The target was the PDZ domain of human amyloid-beta A4 precursor protein-binding family A member 1. The site spanned a helix, the neighbouring strands and nearby loops, and the binder was an antibody Fv.

Target: TVLIRRPDLRYQLGFSVQNGIICSLMRGGIAERGGVRVGHRIIEINGQSVVATPHEKIVHILSNAVGEIHMKTMPA

Starting design: VH: QVQLQQSGDDLVKPGASVKLSCKASGYTFTFYGMDWIKQRPGQGLEWIGRIIPSKGLTYYNEIFKGKATLTVDISSSTAYIQLSSLSSEDSAVYFCARFDLLNLRLDYWGQGTSVTVSS VL: DIQMTQSPASLSASVGETVTITCRTSGDIEDALAWYQQKQGKSPQLLVYNANNLADGVPSRFSGSGSVTQYTLKISSLQPEDFGNYYCQHNHLSTATFGGGTKVEIK

Backbone model:
């Protein structure tokens, strides 16, 4: 489980996703500090499964998320 | 398929204003940002600003504050840029481009609109 | 404000050659850097985002690298369709700036 603390929308999350897999991290960003790992698949965001969720919906969920963001990830 | 269809080219007089449009299709308009980019003939790309339709947030390159105003109409999935007090330096091609807020990239671009300011 | 210096401004190369283009920034942009290609009279197209991620559909002969204040786009084995203009862009702290561009021409 990963916890990202995003104070407000001005802060970039600091990771990229391609085909549901985390493909890069901003060095020193809030995602890296929260435990996000490159090569892991996102399976759940704040209790909501995203395994079958289209990329644009994942973009929407994450770009609007603030406060405590709980993600479940697994090695791909 | 994602498409950004920009309005037709304009010939305008100095001192006038012009409003350019960028109609989005093939994706959910409120899930992405929209950027505007200026390119003068034979010159490079110049970032004007970004609008986030779902939040109504705008970000501007400092040199375009007072020159450019970014708006959206969510119901028609259309982004707009208004350029005021036109001068010859505003003659350029203006692009819209979709901004992916997660991956921090401009993944789809409109075809560009040429604005020519002439006396 | 983050300043962007892209070099070289132009280069000439033959088909099959490998070329590199460099973008330097005045401060740490935390890898929030993208590369775009623009052919004469066309809209730009995304090549690379977040320094080293290749965009969908972009040939693997393109690659990005770098960190902190220096970033590089490498085009291995140039093809005829690769000639044109290339631009870097940062997306640091909700603002963006394009580099000055690099024209890649046929030698």
């Amino acid at each position: 489980t990963v916890l990202i603390r995003r104070p407000d929308l001005r802060y970039q999350l600091g990771f990229s996703v391609q085909n549901g897999i985390i493909c890069s991290l901003m060095r020193g960003g809030i995602a890296e500090r929260g435990g996000v790992r490159v090569g892991h698949r996102i399976i759940e965001i704040n209790g909501q499964s995203v395994v079958a969720t289209p990329h644009e919906k994942i973009v929407h969920i994450l770009s609007n998320a603030v406060g405590e963001i709980h993600m479940k990830t697994m090695p791909a | 398929q994602v498409q950004l269809q920009q309005s037709g080219d304009d010939l305008v007089k100095p001192g006038a204003s012009v409003k350019l449009s960028c109609k989005a299709s093939g994706y959910t308009f409120t899930f992405y940002g929209m950027d505007w980019i200026k390119q003068r003939p034979g010159q490079g790309l110049e970032w004007i600003g970004r609008i986030i339709p779902s939040k109504g947030l705008t970000y501007y390159n400092e040199i375009f504050k007072g020159k450019a105003t970014l708006t959206v109409d969510i119901s028609s999935s259309t982004a707009y840029i208004q350029l005021s007090s036109l001068s010859s330096e505003d003659s350029a091609v203006y692009f819209c481009a979709r901004f992916d807020l997660l991956n921090l990239r401009l993944d789809y671009w409109g075809q560009g609109t040429s604005v020519t300011v002439s006396s | 404000d983050i300043q962007m210096t892209q070099s070289p401004a132009s280069l000439s190369a033959s088909v099959g050659e490998t070329v590199t283009i460099t973008c330097r920034t005045s401060g740490d942009i935390e890898d929030a850097l993208a590369w775009y290609q623009q052919k004469q009279g066309k809209s730009p197209q995304l090549l690379v985002y977040n320094a080293n991620n290749l965009a969908d559909g972009v040939p693997s002969r393109f690659s990005g690298s770098g960190s902190v204040t220096q970033y590089t786009l490498k085009i291995s084995s140039l093809q005829p369709e690769d000639f044109g203009n290339y631009y870097c862009q940062h997306n640091h702290l909700s603002t963006a700036t394009f580099g000055g561009g690099t024209k890649v021409e046929i030698k």

Antibody residues are marked HC or LC, unprefixed residues are the target's, and numbering is sequential along each chain. Every structure and outcome here was computed, with nothing measured in an assay.

Step 1, HC F31->Y/L104->H, was predicted to hold the target more tightly than the start, and became the working design. In CDR-H1, HC Y31 still lay against helix residues E56 and H60 but left K57. In CDR-H3, HC H104 gave up M26 and added a hydrogen bond from its backbone to Q12. The pose shifted, letting the HC L101 and HC L102 backbones bond to R6 and L13. That fit may explain the gain, though neither mutation was tested alone.

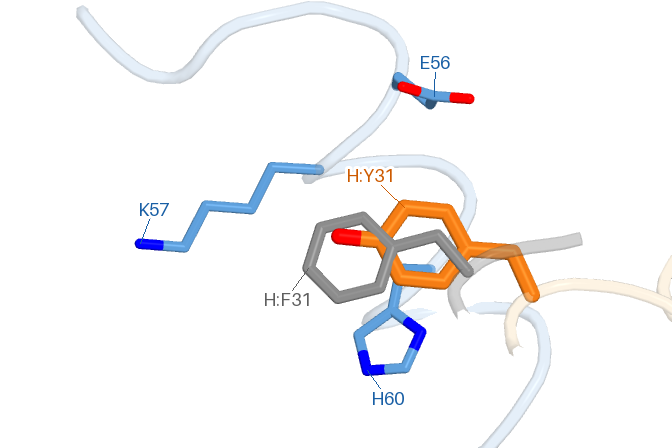
HC F31->Y, with the old side chain gray, the new one orange, and target E56, K57 and H60 blue. Only one of the repeated predictions is pictured each time, with dashes for its possible hydrogen bonds; the text counts only contacts that most of the models share.

In step 2, HC L102->T/H104->T gave a predicted interface far worse than the working design's. HC L102 had nestled against L13, L62 and S63; the threonine instead bonded to the helix backbone and touched V59 and L62. HC T104 hardly reached Q12. Less nonpolar bulk at the helix and a looser grip on the loop could both have contributed.

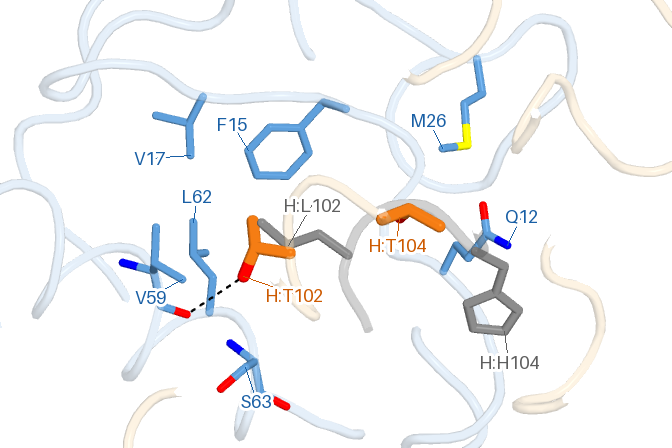
HC L102->T/H104->T near target Q12, V59, L62 and S63.

With step 3, HC Y32->T/L101->I, predicted affinity fell sharply. HC Y32 in CDR-H1 had only grazed V59, while HC L101 in CDR-H3 had contacted R6 and S63. The variant could not be placed reliably, so there were no new contacts to explain the loss.

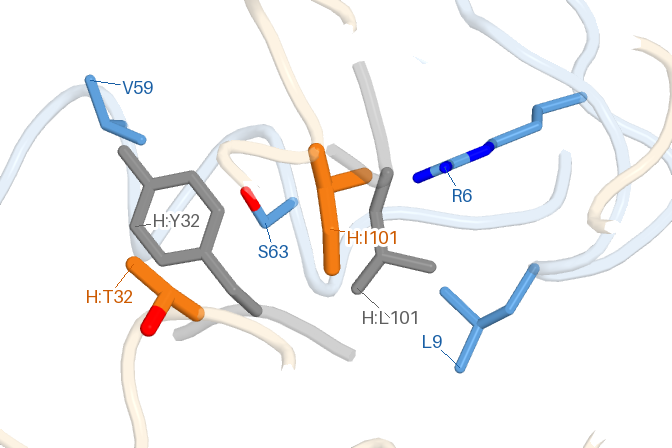
HC Y32->T/L101->I with target R6, L9, V59 and S63.

Step 4, HC L102->T alone, seemed in the model to bind far less strongly, and again gave no trustworthy pose. This mutation was therefore enough to do serious damage. A reasonable inference is that the largely nonpolar surface around L13 and L62 suited a hydroxyl poorly.

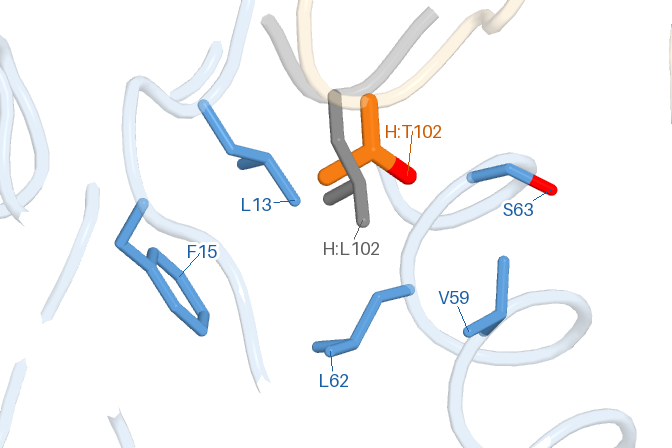
HC L102->T among target L13, F15, V59, L62 and S63.

Step 5, HC Y27->W in CDR-H1, had a roughly neutral influence on predicted binding and was not kept. Both rings merely brushed E56, so the larger one apparently had little to gain.

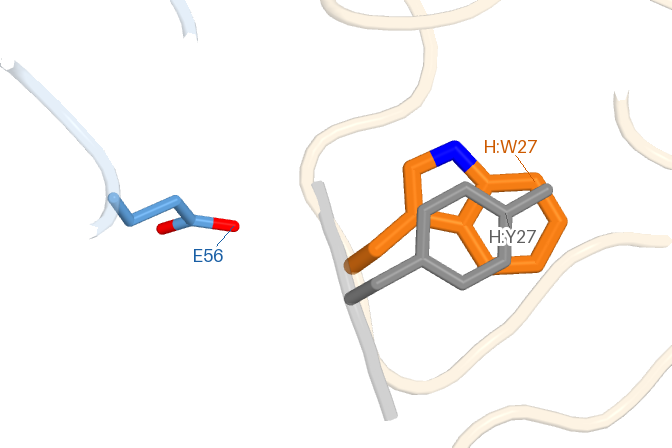
HC Y27->W beside target E56.

Step 6, HC H104->Q/LC D31->F, was expected to hold the target about equally tightly and was set aside. HC Q104 maintained contact with Q12. In CDR-L1, LC F31 exchanged a salt bridge to R27 for packing against G14 and M26. The pose moved and CDR-H3 lost its bonds to R6 and L13, so gains and losses may have cancelled.

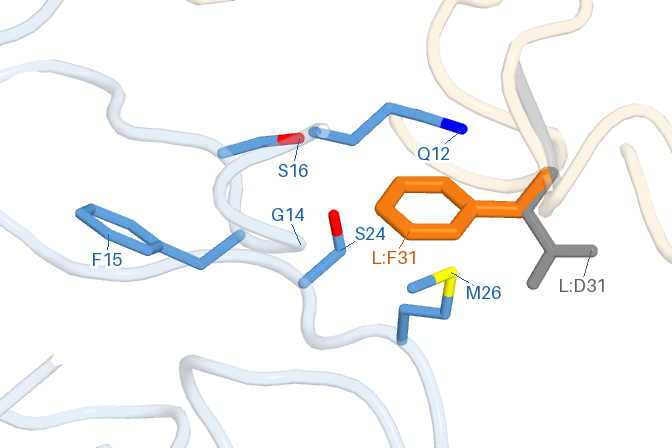
LC D31->F near target G14 and M26, with the old binder overlaid on the new pose.

For step 7, HC Y31->Q, the computed interface was about as good as the working design's, and tyrosine stayed. Glutamine preserved the H60 contact and replaced packing on E56 with a hydrogen bond to its backbone. This polar stretch of helix apparently did not require a ring.

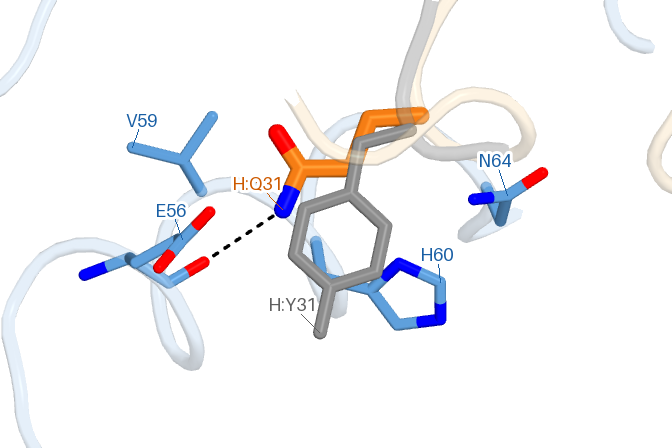
HC Y31->Q with target E56, V59, H60 and N64.

With step 8, HC Y59->W/LC N50->T, modelled affinity dropped steeply. In CDR-H2, HC Y59 had skimmed R10, and tryptophan found no lasting partner. In CDR-L2, LC N50 had bonded to Q12 and leaned on M26, whereas threonine bonded to S16. CDR-H3 also lost backbone bonds to R6, L13 and G14, suggesting that the damage spread beyond the mutated positions.

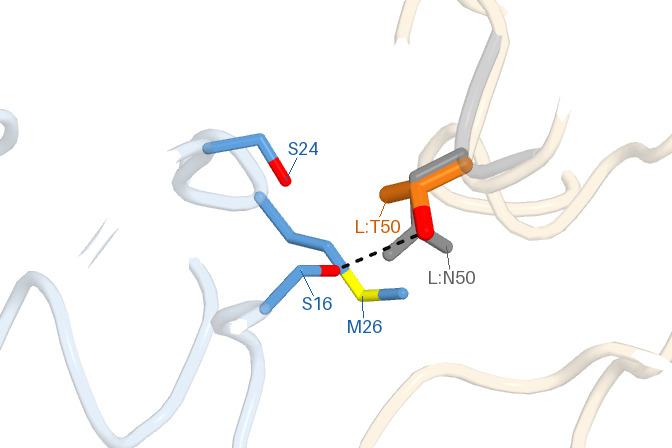
LC N50->T near target S16, S24 and M26, with the old binder overlaid on the new pose.

The step 9 variant, LC Y49->D/N50->L, appeared in the prediction to bind less strongly. Framework residue LC Y49 had hydrogen-bonded to S24, while the shorter aspartate made no stable contact. LC L50, whose side chain cannot hydrogen-bond, only brushed Q12 and F15. Losing these polar links plausibly caused the decline.

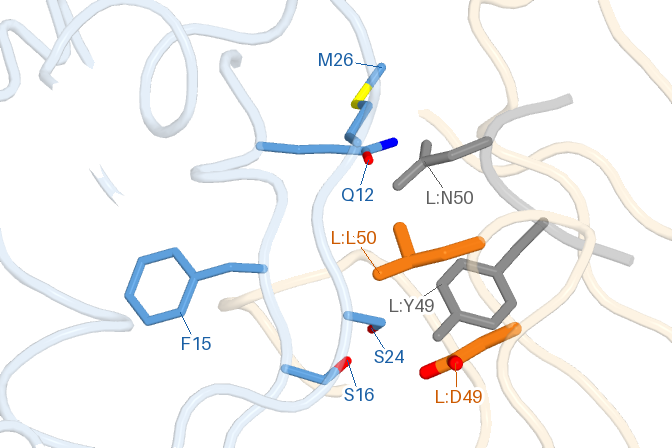
LC Y49->D/N50->L with target Q12, F15, S16, S24 and M26.

Step 10, HC T28->V/H104->Y, strongly disfavored predicted binding. In CDR-H1, valine kept the backbone bond to E56 but lacked threonine's hydroxyl bond. HC Y104 reached further, to L9 and R10, while CDR-H3 lost its backbone bonds to R6, L13 and G14. The bulkier ring may have displaced that loop, but the two effects could not be separated.

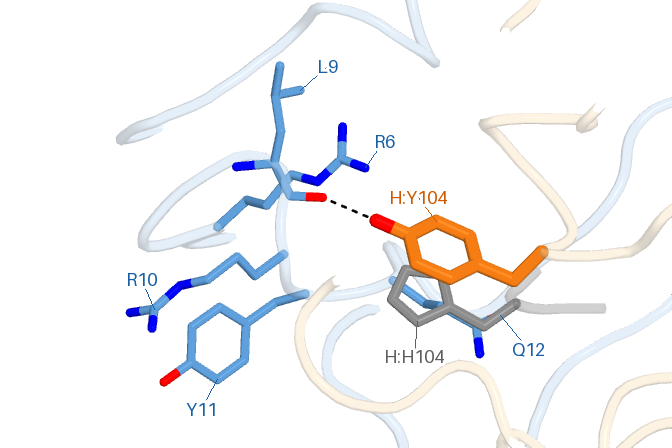
HC H104->Y beside target R6, L9, R10, Y11 and Q12.

Step 11, HC Y32->L, was predicted to tighten the hold on the target and joined the working design. Where tyrosine had scarcely met V59, leucine packed against both V59 and E56. The pose shifted, bringing HC Y27 onto E56 and HC K55 into a hydrogen bond with N64, although the HC T28 side-chain bond to E56 disappeared. A smaller aliphatic group probably seated CDR-H1 better on the helix.

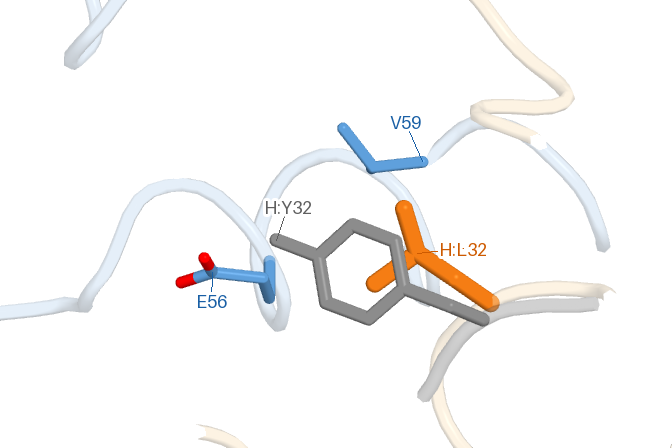
HC Y32->L at target E56 and V59, with the old binder overlaid on the new pose.

In step 12, LC N53->L in CDR-L2 left the modelled interface far worse than that of the new working design. A hydrogen bond to S24 gave way to packing on C23 and S24, while HC L32 lost its packing on V59 and HC H104 on Q12. Fitting leucine against this strand may have disturbed contacts elsewhere.

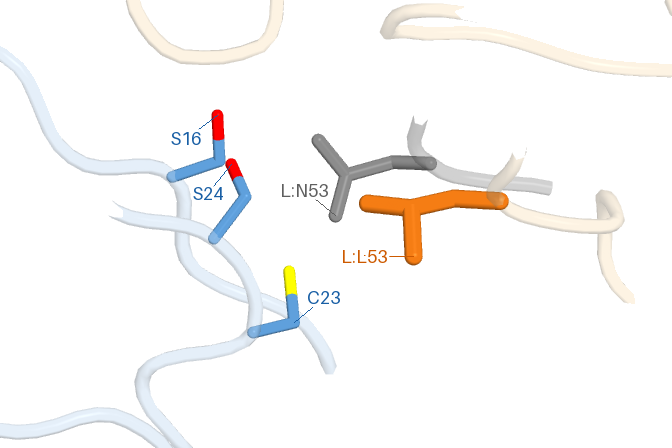
LC N53->L with target S16, C23 and S24.

With step 13, LC D31->W, predicted affinity rose, and the mutation was carried forward. By now the aspartate had no salt bridge and only a glancing contact with M26. Tryptophan spread across G14, F15, S24, L25 and M26 and hydrogen-bonded to Q12. Its broad ring and NH donor probably suited this patch. Phenylalanine in step 6 lacked that donor, though its different background and companion mutation blurred the comparison.

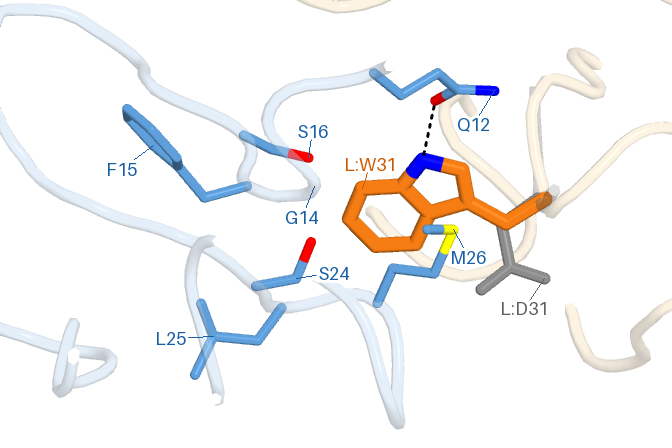
LC D31->W against target Q12, G14, F15, S24, L25 and M26.

Step 14, HC D100->E/L102->V in CDR-H3, seemed in the model to bind more strongly, and both mutations were kept. The longer HC E100 retained V59 and reached H55 with a hydrogen bond. HC V102 stayed on V59 and L62, trading V17 for S63. Neither can take sole credit. Still, valine is shaped much like threonine, which hints that polarity rather than size was the trouble in step 4, albeit in a different background.

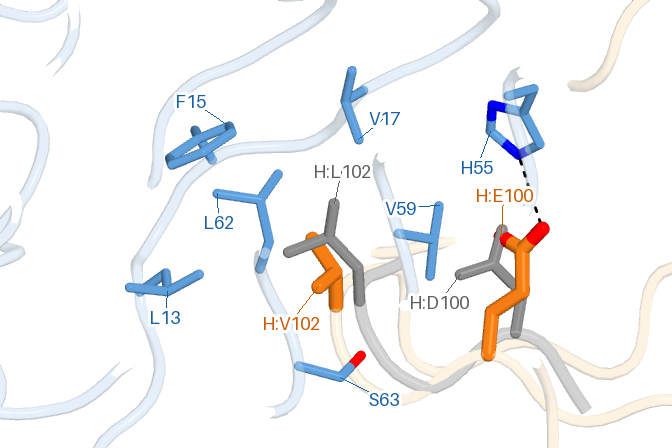
HC D100->E/L102->V with target V17, H55, V59, L62 and S63.

Step 15, LC N50->G in CDR-L2, disfavored predicted binding and was dropped. Asparagine had by then been bonding to S16, which glycine hardly touched. LC E30 and LC W31 also lost their bonds to Q12, and new ones from LC N53 to S16 and S24 apparently did not compensate. The asparagine may have helped position its neighbours.

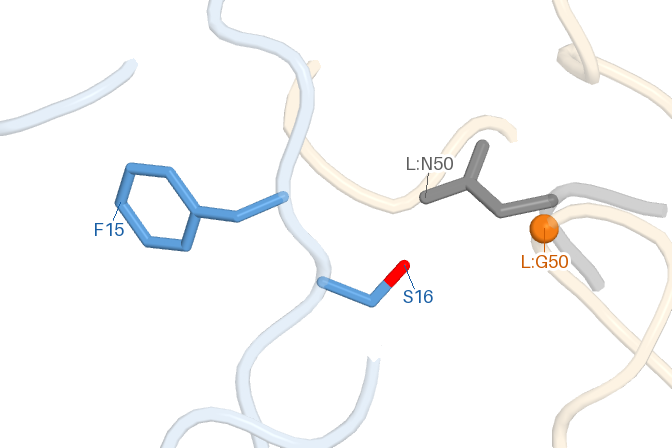
LC N50->G beside target F15 and S16.

The best design came from step 14. It carried HC F31->Y/Y32->L/D100->E/L102->V/L104->H and LC D31->W, had a confidently modelled interface, and was predicted to bind far better than the start.

Final design: VH: QVQLQQSGDDLVKPGASVKLSCKASGYTFTYLGMDWIKQRPGQGLEWIGRIIPSKGLTYYNEIFKGKATLTVDISSSTAYIQLSSLSSEDSAVYFCARFELVNHRLDYWGQGTSVTVSS VL: DIQMTQSPASLSASVGETVTITCRTSGDIEWALAWYQQKQGKSPQLLVYNANNLADGVPSRFSGSGSVTQYTLKISSLQPEDFGNYYCQHNHLSTATFGGGTKVEIK

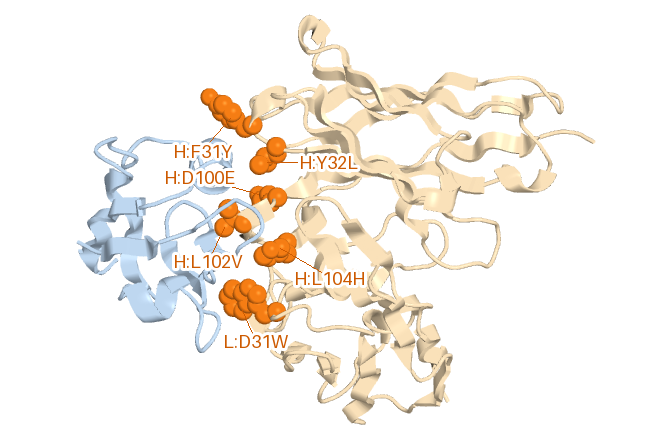
The whole final complex, with the target pale blue, the binder pale orange, and side chains that differ from the start as orange spheres.

Against this target, the predictions favored compact nonpolar side chains on the helix: leucine at HC 32 against E56 and V59, and valine or leucine at HC 102 against V59 and L62. Around them, HC 31 accepted tyrosine or glutamine, and polar partners lined the edge: HC R98 with E56, HC E100 with H55, HC K55 with N64, and HC N103 with the V17 backbone. Across the site, they favored tryptophan at LC 31 over the G14 and M26 patch, asparagines at LC 50 and LC 53 beside S16 and S24, and probably histidine or glutamine at HC 104 near Q12. The clearest things to avoid were threonine at HC 102, leucine at LC 53 and loss of the LC N50 side chain. Threonine or tyrosine at HC 104 also appeared in poor variants, but only alongside other mutations.